# Nanobody replacements against an ArsR-type helix-turn-helix protein

The nanobody covered a mainly helical surface of an HTH arsR-type domain-containing protein from an unclassified Chloroflexota bacterium. Aromatic and aliphatic side chains lay among basic ones there, and the site ran on into a loop. All structures and changes in binding described here came from computer predictions, with none measured in the lab.

Target sequence: MSDLPLEQAEQIAQIFAALGDPTRARIVYLLTQDEHSVNVLAEIAGVSASAVSHHLARLRDVRLVKARRRGNQVFYSVDDEHVSTLYRQVLHHLAHLKESLPEISPDETSQIEPEKVNDPR

Starting nanobody: EVQLVESGGGLVQAGESLRLSCAASGSLIGVLFMGWYRQPPGKQREGVAAIDGFGTKYYAESVKGRFAISKANAKNTVYLQMNSLRPEDTAVYYCKVENVFPDYWGQGTQVTVSS

Folding the sequences together gives this model.
């Protein structure tokens, strides 16, 4: 598209800016794998719980993550499957850049048999 | 701290099969890739197969259709089933876990395929 509206371009830029921090990128990846509390994320990332809460607020503002209350605790996860899909593509790309890893494609047929998004089911 | 324990190597004849195992001690959180590299005699280490954190499997062209990687998440264990082995598959096989921080390597296990 030669003509991406400015408002959409700004929204896209805000999403990538939120991920442009190594700590936030690591937090989102962890949340694609499982939901976690603030304290667990702080322990893994090696930063204070206050810093993690600040990062999560920024990620929530652009709807990369969401919160769920469970009694006295708040747990975070990715906002939806599209965030996981984004990271899946990033990992494919990282695999291509590695000198020692095979560049060859994922095994699409064995992982999604009987199929793809638009395959008749 | 995480340690990788490899097993399953050995001496086999061409056409036979072996299954390598790599078990991680300790907690693995934030795994990006988990898989196998090999170093043939007198050659540089090369990638063989890997699984990423989403379950996507990757294979070197030379092993596609013959080798199969799988993962038992509950045990933090990755397996490499090696079928239709050839003398060219002779190498020290290393397990590697790439994490958001840091990478871990196993000590290696010898696989020797005789004619």
């Amino acid at each position: 598209m030669s003509d991406l509206p400015l408002e959409q371009a700004e929204q896209i830029a805000q999403i990538f800016a939120a991920l442009g921090d190594p700590t936030r990128a690591r937090i989102v990846y962890l949340l694609t794998q499982d939901e976690h509390s603030v304290n667990v994320l702080a322990e893994i990332a090696g930063v204070s719980a206050s810093a993690v809460s600040h990062h999560l607020a920024r990620l929530r503002d652009v709807r990369l993550v969401k919160a769920r209350r469970r009694g006295n605790q708040v747990f975070y996860s990715v906002d939806d499957e599209h965030v996981s899909t984004l990271y899946r593509q990033v990992l494919h790309h990282l695999a291509h850049l590695k000198e020692s890893l095979p560049e060859i494609s994922p095994d699409e047929t064995s992982q999604i048999e009987p199929e793809k998004v638009n395959d008749p089911r | 701290e995480v340690q990788l324990v490899e097993s399953g190597g050995g001496l086999v004849q061409a056409g036979e099969s072996l299954r390598l195992s790599c078990a991680a001690s300790g907690s693995l959180i934030g795994v990006l890739f988990m898989g196998w590299y090999r170093q043939p005699p007198g050659k540089q280490r090369e990638g063989v197969a890997a699984i990423d954190g989403f379950g996507t499997k990757y294979y070197a062209e030379s092993v596609k259709g013959r080798f199969a990687i799988s993962k038992a998440n509950a045990k933090n264990t990755v397996y490499l089933q090696m079928n239709s082995l050839r003398p060219e598959d002779t190498a020290v096989y290393y397990c590697k876990v790439e994490n958001v921080f840091p990478d871990y390597w196993g000590q290696g296990t010898q696989v020797t395929v005789s004619s």

Residues are numbered sequentially along each chain, without an antibody numbering scheme. Every replacement was made in the nanobody. Each variant was built on and compared with the baseline, the best design up to that point.

## Gly30Met/Phe101Trp

Gly30 in CDR1 grazed the target's Tyr29 and Leu30, while Phe101 in CDR3 brushed its Arg26. Predicted affinity fell sharply, and no reliable pose emerged. Both replacements added bulk, and losing glycine may also have restricted the loop's backbone.

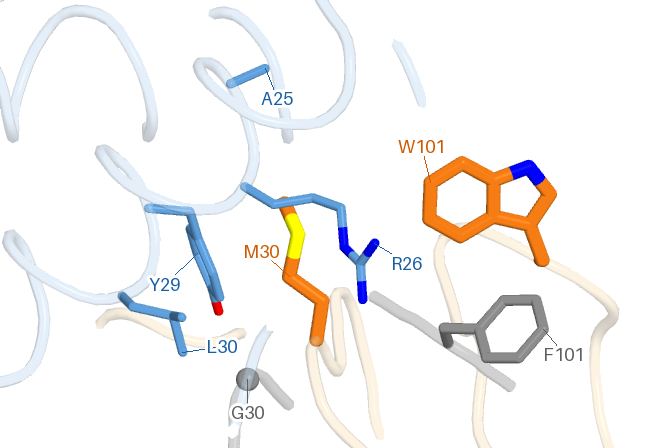
Gly30Met/Phe101Trp near target Arg26, Tyr29 and Leu30, with old side chains in gray, new ones in orange and target residues in blue. Throughout, dashed lines are the polar contacts of just the one model drawn; a bond that most other predictions lack is treated as absent in the text.

## Glu98Asp/Pro102Ser

In CDR3, Glu98 formed a salt bridge with the target's Lys98, and Pro102 had no lasting contact. The predicted effect was positive, making this the new baseline. Asp98 kept the bridge and Ser102 made no steady contact, while the nanobody's Lys96 came near the like-charged target Lys98. A shorter acid or a freer loop may have fitted better, but the contacts did not explain the gain.

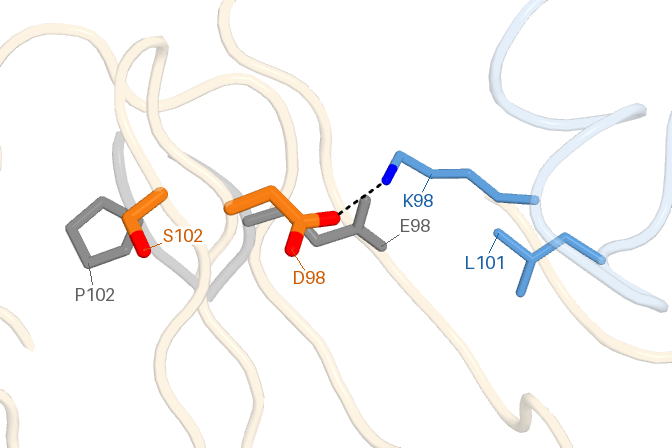
Glu98Asp/Pro102Ser beside target Lys98 and Leu101.

## Phe54Met/Tyr58Met

In CDR2, Phe54 lay against the target's Tyr29, Thr32, Tyr87, Arg88 and Leu91, and Tyr58 against its His92, Ala95 and Pro102. The pair was computed to be highly unfavorable, leaving the binding mode uncertain. Flexible methionines probably could not reproduce the broad, rigid packing of the rings.

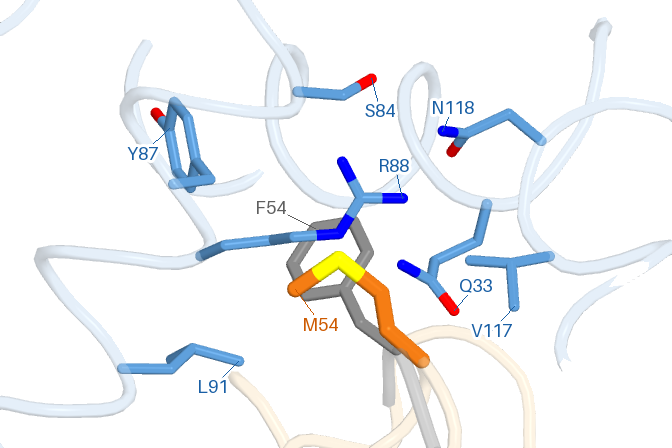
Phe54Met, laid onto the baseline pose, near target Tyr87, Arg88 and Leu91.

## Leu32Pro/Tyr58Thr

Leu32 in CDR1 rested on the target's Tyr29, and Tyr58 on its His92, Ala95 and Pro102. The predicted effect was strongly negative, with no dependable pose. Proline may have distorted CDR1, and threonine offered much less packing surface than tyrosine.

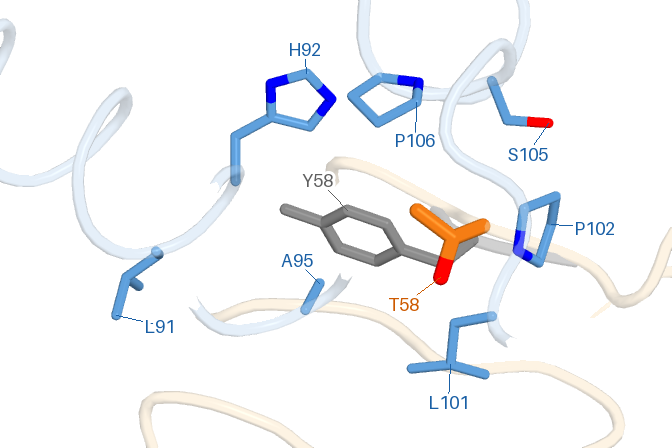
Tyr58Thr, laid onto the baseline pose, near target His92, Ala95 and Pro102.

## Phe33Leu/Tyr58Asp

Phe33 in CDR1 met the target helix at Leu91, Leu94, Ala95 and Lys98, with Tyr58 next along at its His92, Ala95 and Pro102. Predicted affinity dropped steeply, and the nanobody could not be placed with confidence. Losing both rings, and putting a charge against nonpolar residues, plausibly undermined this patch.

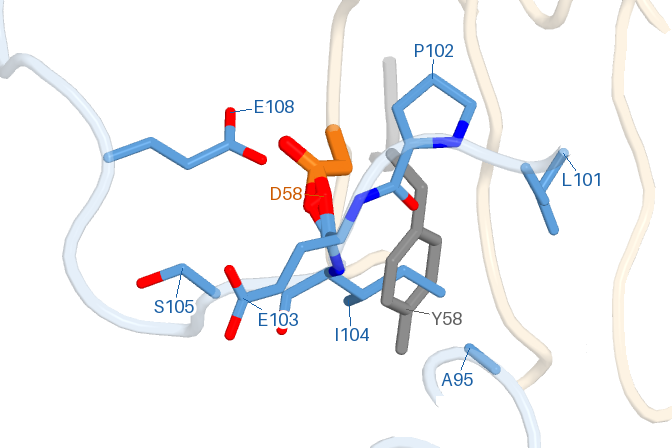
Tyr58Asp near target Ala95, Leu101 and Pro102.

## Leu32Ile/Phe33Ile

Leu32 touched the target's Tyr29, and its neighbor Phe33 covered target Leu91, Leu94, Ala95 and Lys98. This variant was computed to be very unfavorable and lacked a trustworthy pose. Both positions stayed hydrophobic, which suggested that shape mattered too, since isoleucine branches close to the backbone.

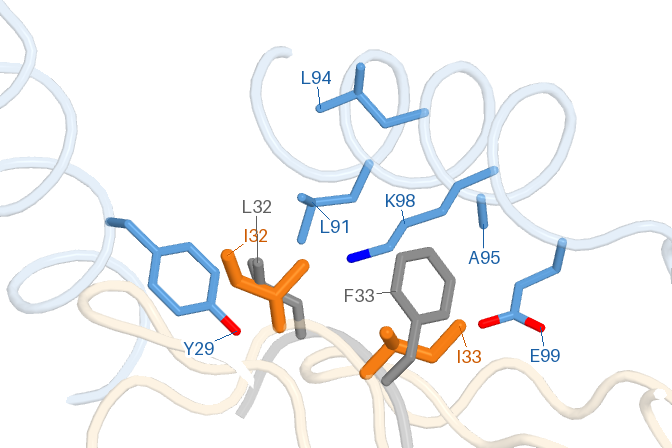
Leu32Ile/Phe33Ile near target Tyr29, Leu91, Ala95 and Lys98.

## Leu32His/Thr56Tyr

Leu32 lay on the target's Tyr29, and Thr56 in CDR2 on its Pro106. A large fall in predicted affinity followed, with no settled pose. Histidine may have been the wrong shape and too polar for the leucine site, or tyrosine too large for its position.

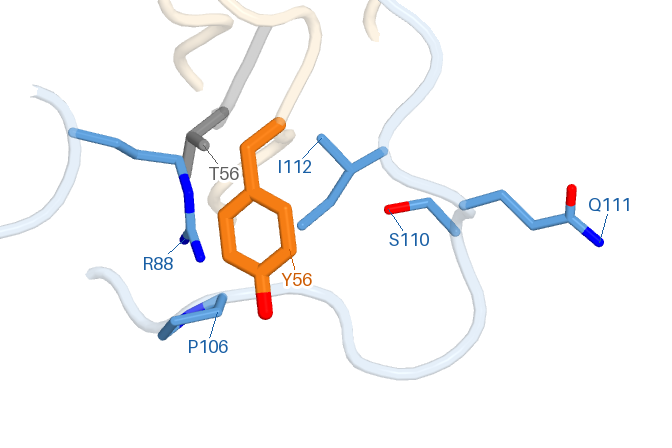
Thr56Tyr near target Arg88, Pro106 and Ser110.

## Phe33Tyr/Gly53Asp

Phe33 sat against target residues Leu91, Leu94, Ala95 and Lys98, while Gly53 in CDR2 skimmed the target's Tyr29, Gln33 and Leu91. The predicted effect was severely negative, and the complex was left uncertain. Each replacement added polar atoms near Leu91 on the target, where room may have been scarce and burying them costly.

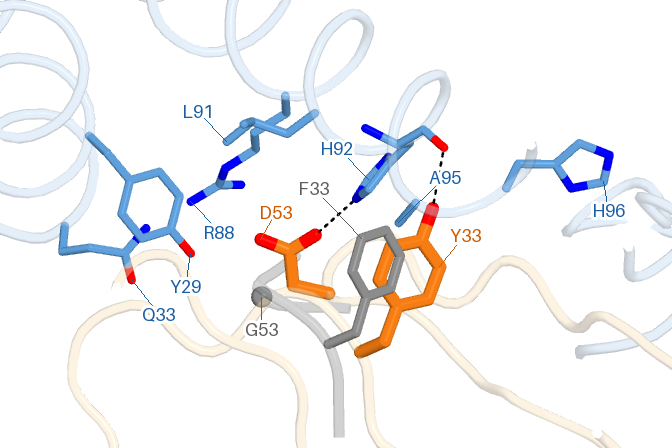
Phe33Tyr/Gly53Asp near target Tyr29, Gln33, Leu91 and Ala95.

## Phe33Tyr/Tyr58Arg

Phe33 and Tyr58 flanked the target's Ala95, the former also reaching its Leu91, Leu94 and Lys98, the latter its His92 and Pro102. Predicted affinity fell a long way, without a credible pose. The added hydroxyl may have fitted poorly, and arginine put a flexible cation where a ring had packed.

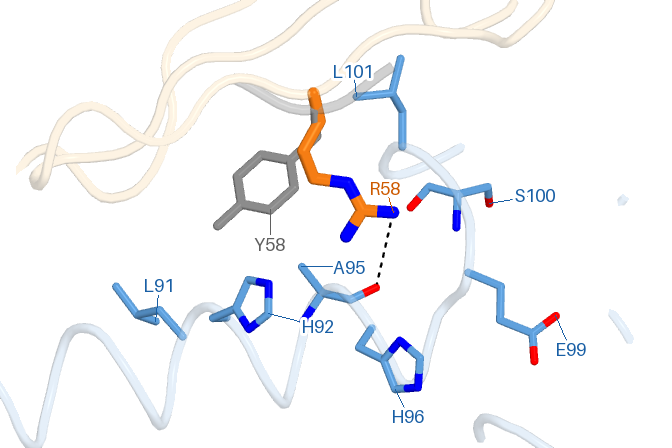
Tyr58Arg near target His92, Ala95 and Leu101.

## Val31Tyr/Gly53Leu

The backbone of Val31 in CDR1 hydrogen-bonded to the target's Tyr29, which Gly53 lightly touched along with target Gln33 and Leu91. The combination was computed to be strongly unfavorable, and no convincing pose was found. Larger side chains may have crowded the space around that tyrosine.

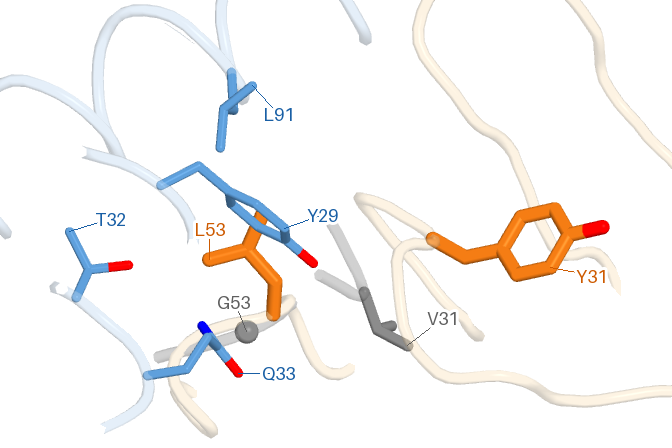
Val31Tyr/Gly53Leu near target Tyr29, Gln33 and Leu91.

## Ile51Tyr/Lys57Gln

In CDR2, Ile51 had no persistent contact, and Lys57 only brushed the target's Ser105, Pro106, Ser110 and Gln111. Predicted affinity was essentially unchanged, so the baseline stood. Tyr51 made no steady contact either, Gln57 rested on target Pro106, and framework Arg19 reached target Val117. These peripheral contacts apparently added little.

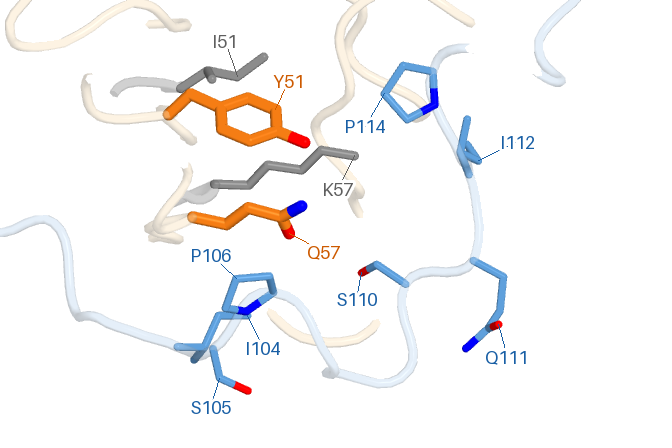
Ile51Tyr/Lys57Gln near target Ser105, Pro106, Ser110 and Gln111.

## Ile29Pro/Ala50Ile

Ile29 in CDR1 leaned on the target's Ile44, and Ala50 in CDR2 just reached its Leu101. Predicted affinity rose, and this variant became the baseline. The pose shifted, with Pro29 still on target Ile44 and Ile50 now against target Lys98 and Leu101. Isoleucine plausibly filled space that alanine had left open, though proline may also have helped by stiffening CDR1.

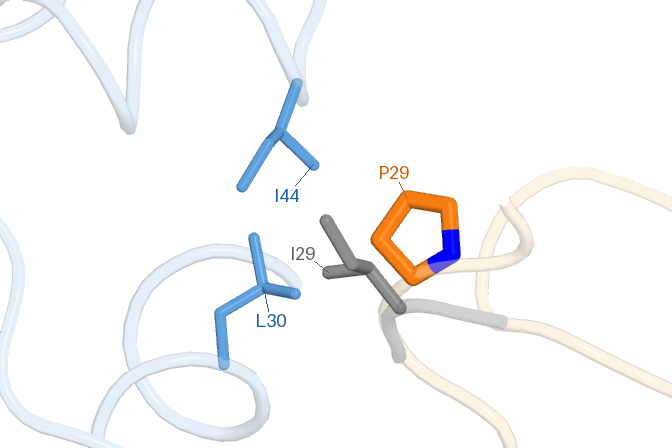
Ile29Pro beside target Leu30 and Ile44.

## Phe33Ile/Tyr58Ile

Phe33 still covered the target's Leu91, Leu94, Ala95 and Lys98, while Tyr58 now lay against its His92, Ala95, Leu101 and Glu103. The predicted effect was heavily negative, with no reliable placement. Branched aliphatic side chains probably lacked the reach and flat faces of the rings.

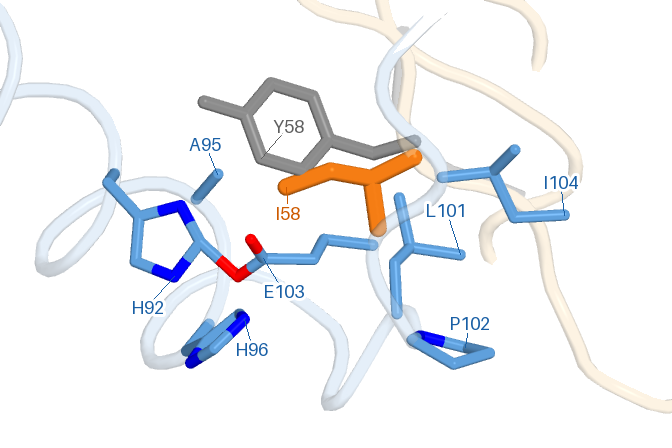
Tyr58Ile, laid onto the baseline pose, near target His92, Ala95, Leu101 and Glu103.

## Gly53Asp/Asp98Glu

Gly53 grazed the target's Tyr29, Gln33 and Leu91, and Asp98 was paired with its Lys98. Predicted affinity plunged, and the pose became uncertain. Glu98 had formed that salt bridge in the starting design, so aspartate at the tight position 53 was the likelier cause.

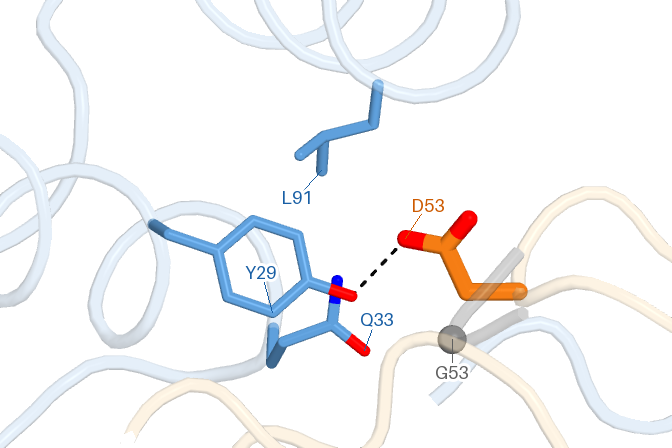
Gly53Asp near target Tyr29, Gln33 and Leu91.

## Asp52Trp/Tyr58Phe

Asp52 in CDR2 touched the target's Leu91, and Tyr58 its His92, Ala95, Leu101 and Glu103. These replacements were computed to be highly unfavorable and yielded no dependable pose. Tryptophan's bulk was a plausible cause, although a role for the lost tyrosine hydroxyl could not be excluded.

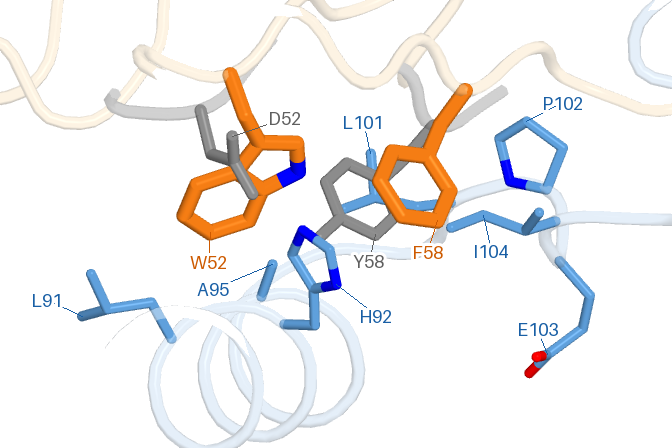
Asp52Trp/Tyr58Phe near target Leu91, His92, Ala95 and Leu101.

## Ile50Ala/Thr56Gly

Ile50 was lodged against the target's Lys98 and Leu101, whereas Thr56 no longer had a steady contact. The predicted effect was negative. The pose moved, Ala50 merely brushed target Ile104, and Gly56 made no lasting contact. Phe33 lost target Leu94, Tyr59 lost target Ile104, and the nanobody's Lys96 drew away from target Lys98. This supported a packing role for Ile50, though glycine could also have loosened CDR2.

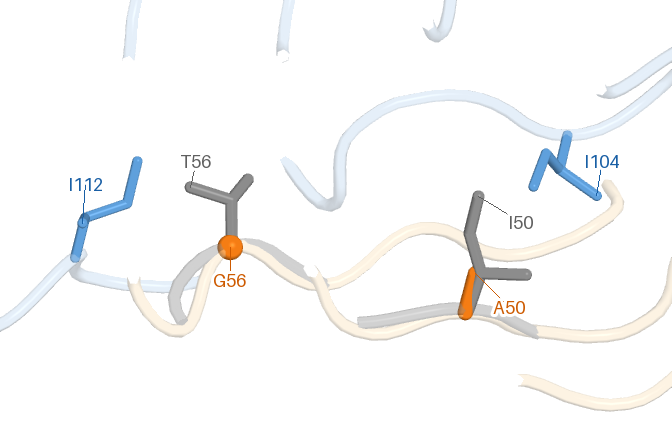
Ile50Ala/Thr56Gly near target Ile104 and Ile112, with the baseline nanobody laid onto the variant's pose.

## Val31Phe/Phe33Tyr

Val31 made its backbone hydrogen bond to the target's Tyr29, and Phe33 lay on target Leu91, Leu94, Ala95 and Lys98. Predicted affinity fell greatly. In a shifted pose, Phe31 kept the bond, while Tyr33 hydrogen-bonded to the backbone of target Leu91 and Ala95. It still packed against those residues and Lys98 but no longer against Leu94. The new bonds apparently did not make up for a poorer fit, which either replacement could have caused.

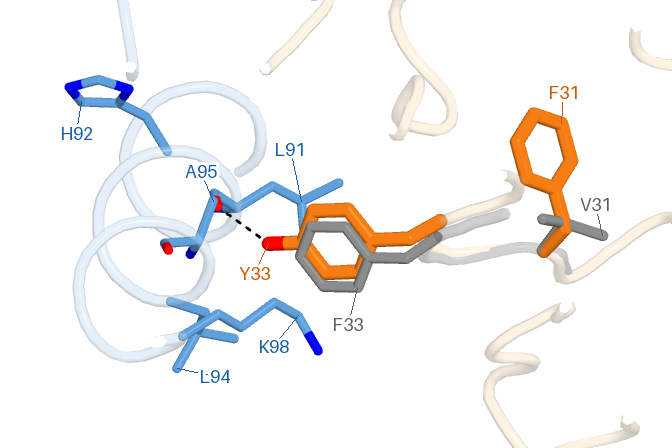
Val31Phe/Phe33Tyr near target Leu91, Leu94, Ala95 and Lys98.

## Gly30Val/Gly53Leu

Both glycines grazed the target's Tyr29, with Gly30 also near its Leu30 and Gly53 near its Gln33 and Leu91. The predicted effect was strongly negative, and no pose could be trusted. As in the other variants at these positions, a side chain may have been too large or have restricted the loop.

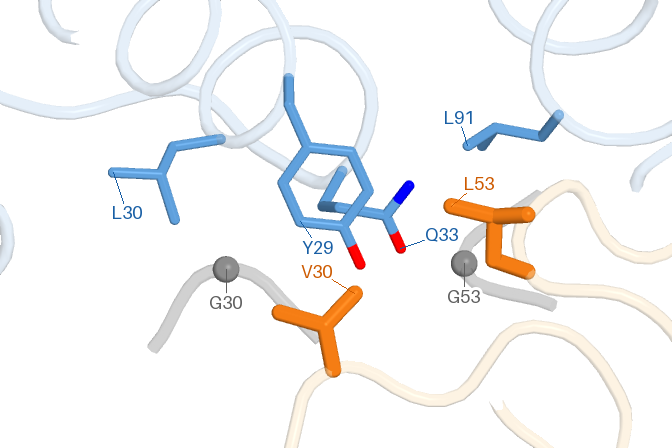
Gly30Val/Gly53Leu near target Tyr29, Leu30, Gln33 and Leu91.

## The final design and what the target wants

The best design carried Ile29Pro/Ala50Ile/Glu98Asp/Pro102Ser. Its interface was modelled with confidence, and its predicted affinity was far above that of the starting nanobody.

Final nanobody: EVQLVESGGGLVQAGESLRLSCAASGSLPGVLFMGWYRQPPGKQREGVAIIDGFGTKYYAESVKGRFAISKANAKNTVYLQMNSLRPEDTAVYYCKVDNVFSDYWGQGTQVTVSS

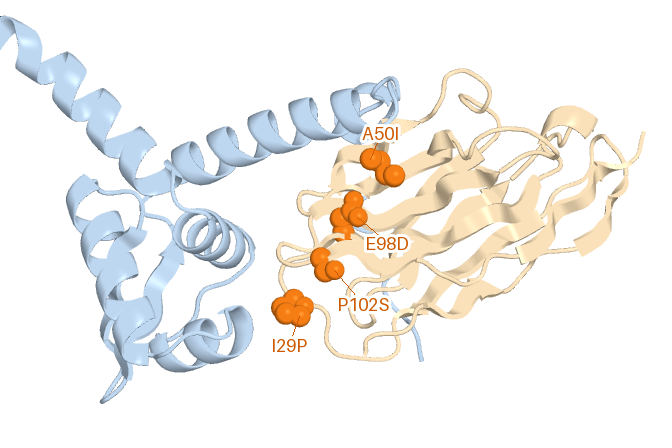
The final complex, with the target in pale blue, the nanobody in pale orange and side chains that differ from the start as orange spheres.

Because replacements always came in pairs, preferences at single positions remain inferences. The predictions favored keeping the nanobody's aromatic core: Phe33 on the target helix from Leu91 to Lys98, Phe54 among target Tyr29, Tyr87 and Leu91, and Tyr58 between target His92 and Leu101. Every variant that altered one of these rings was computed to be far worse, even when the replacement was another aromatic.

Around the target's Tyr29, the predictions favored glycine at nanobody positions 30 and 53, a compact Val31 with its backbone hydrogen bond, and Leu32. At the target's Lys98, they favored an acid at nanobody position 98, with aspartate in the best design, and a larger hydrophobic side chain such as isoleucine at position 50. Proline suited position 29 against target Ile44, while changes at 51 and 57 were tolerated together.

The changes to avoid, on these predictions, were stripping the core rings, adding polar groups against the target's Leu91 and Ala95, and adding bulk where the nanobody's loops already lay close to the target.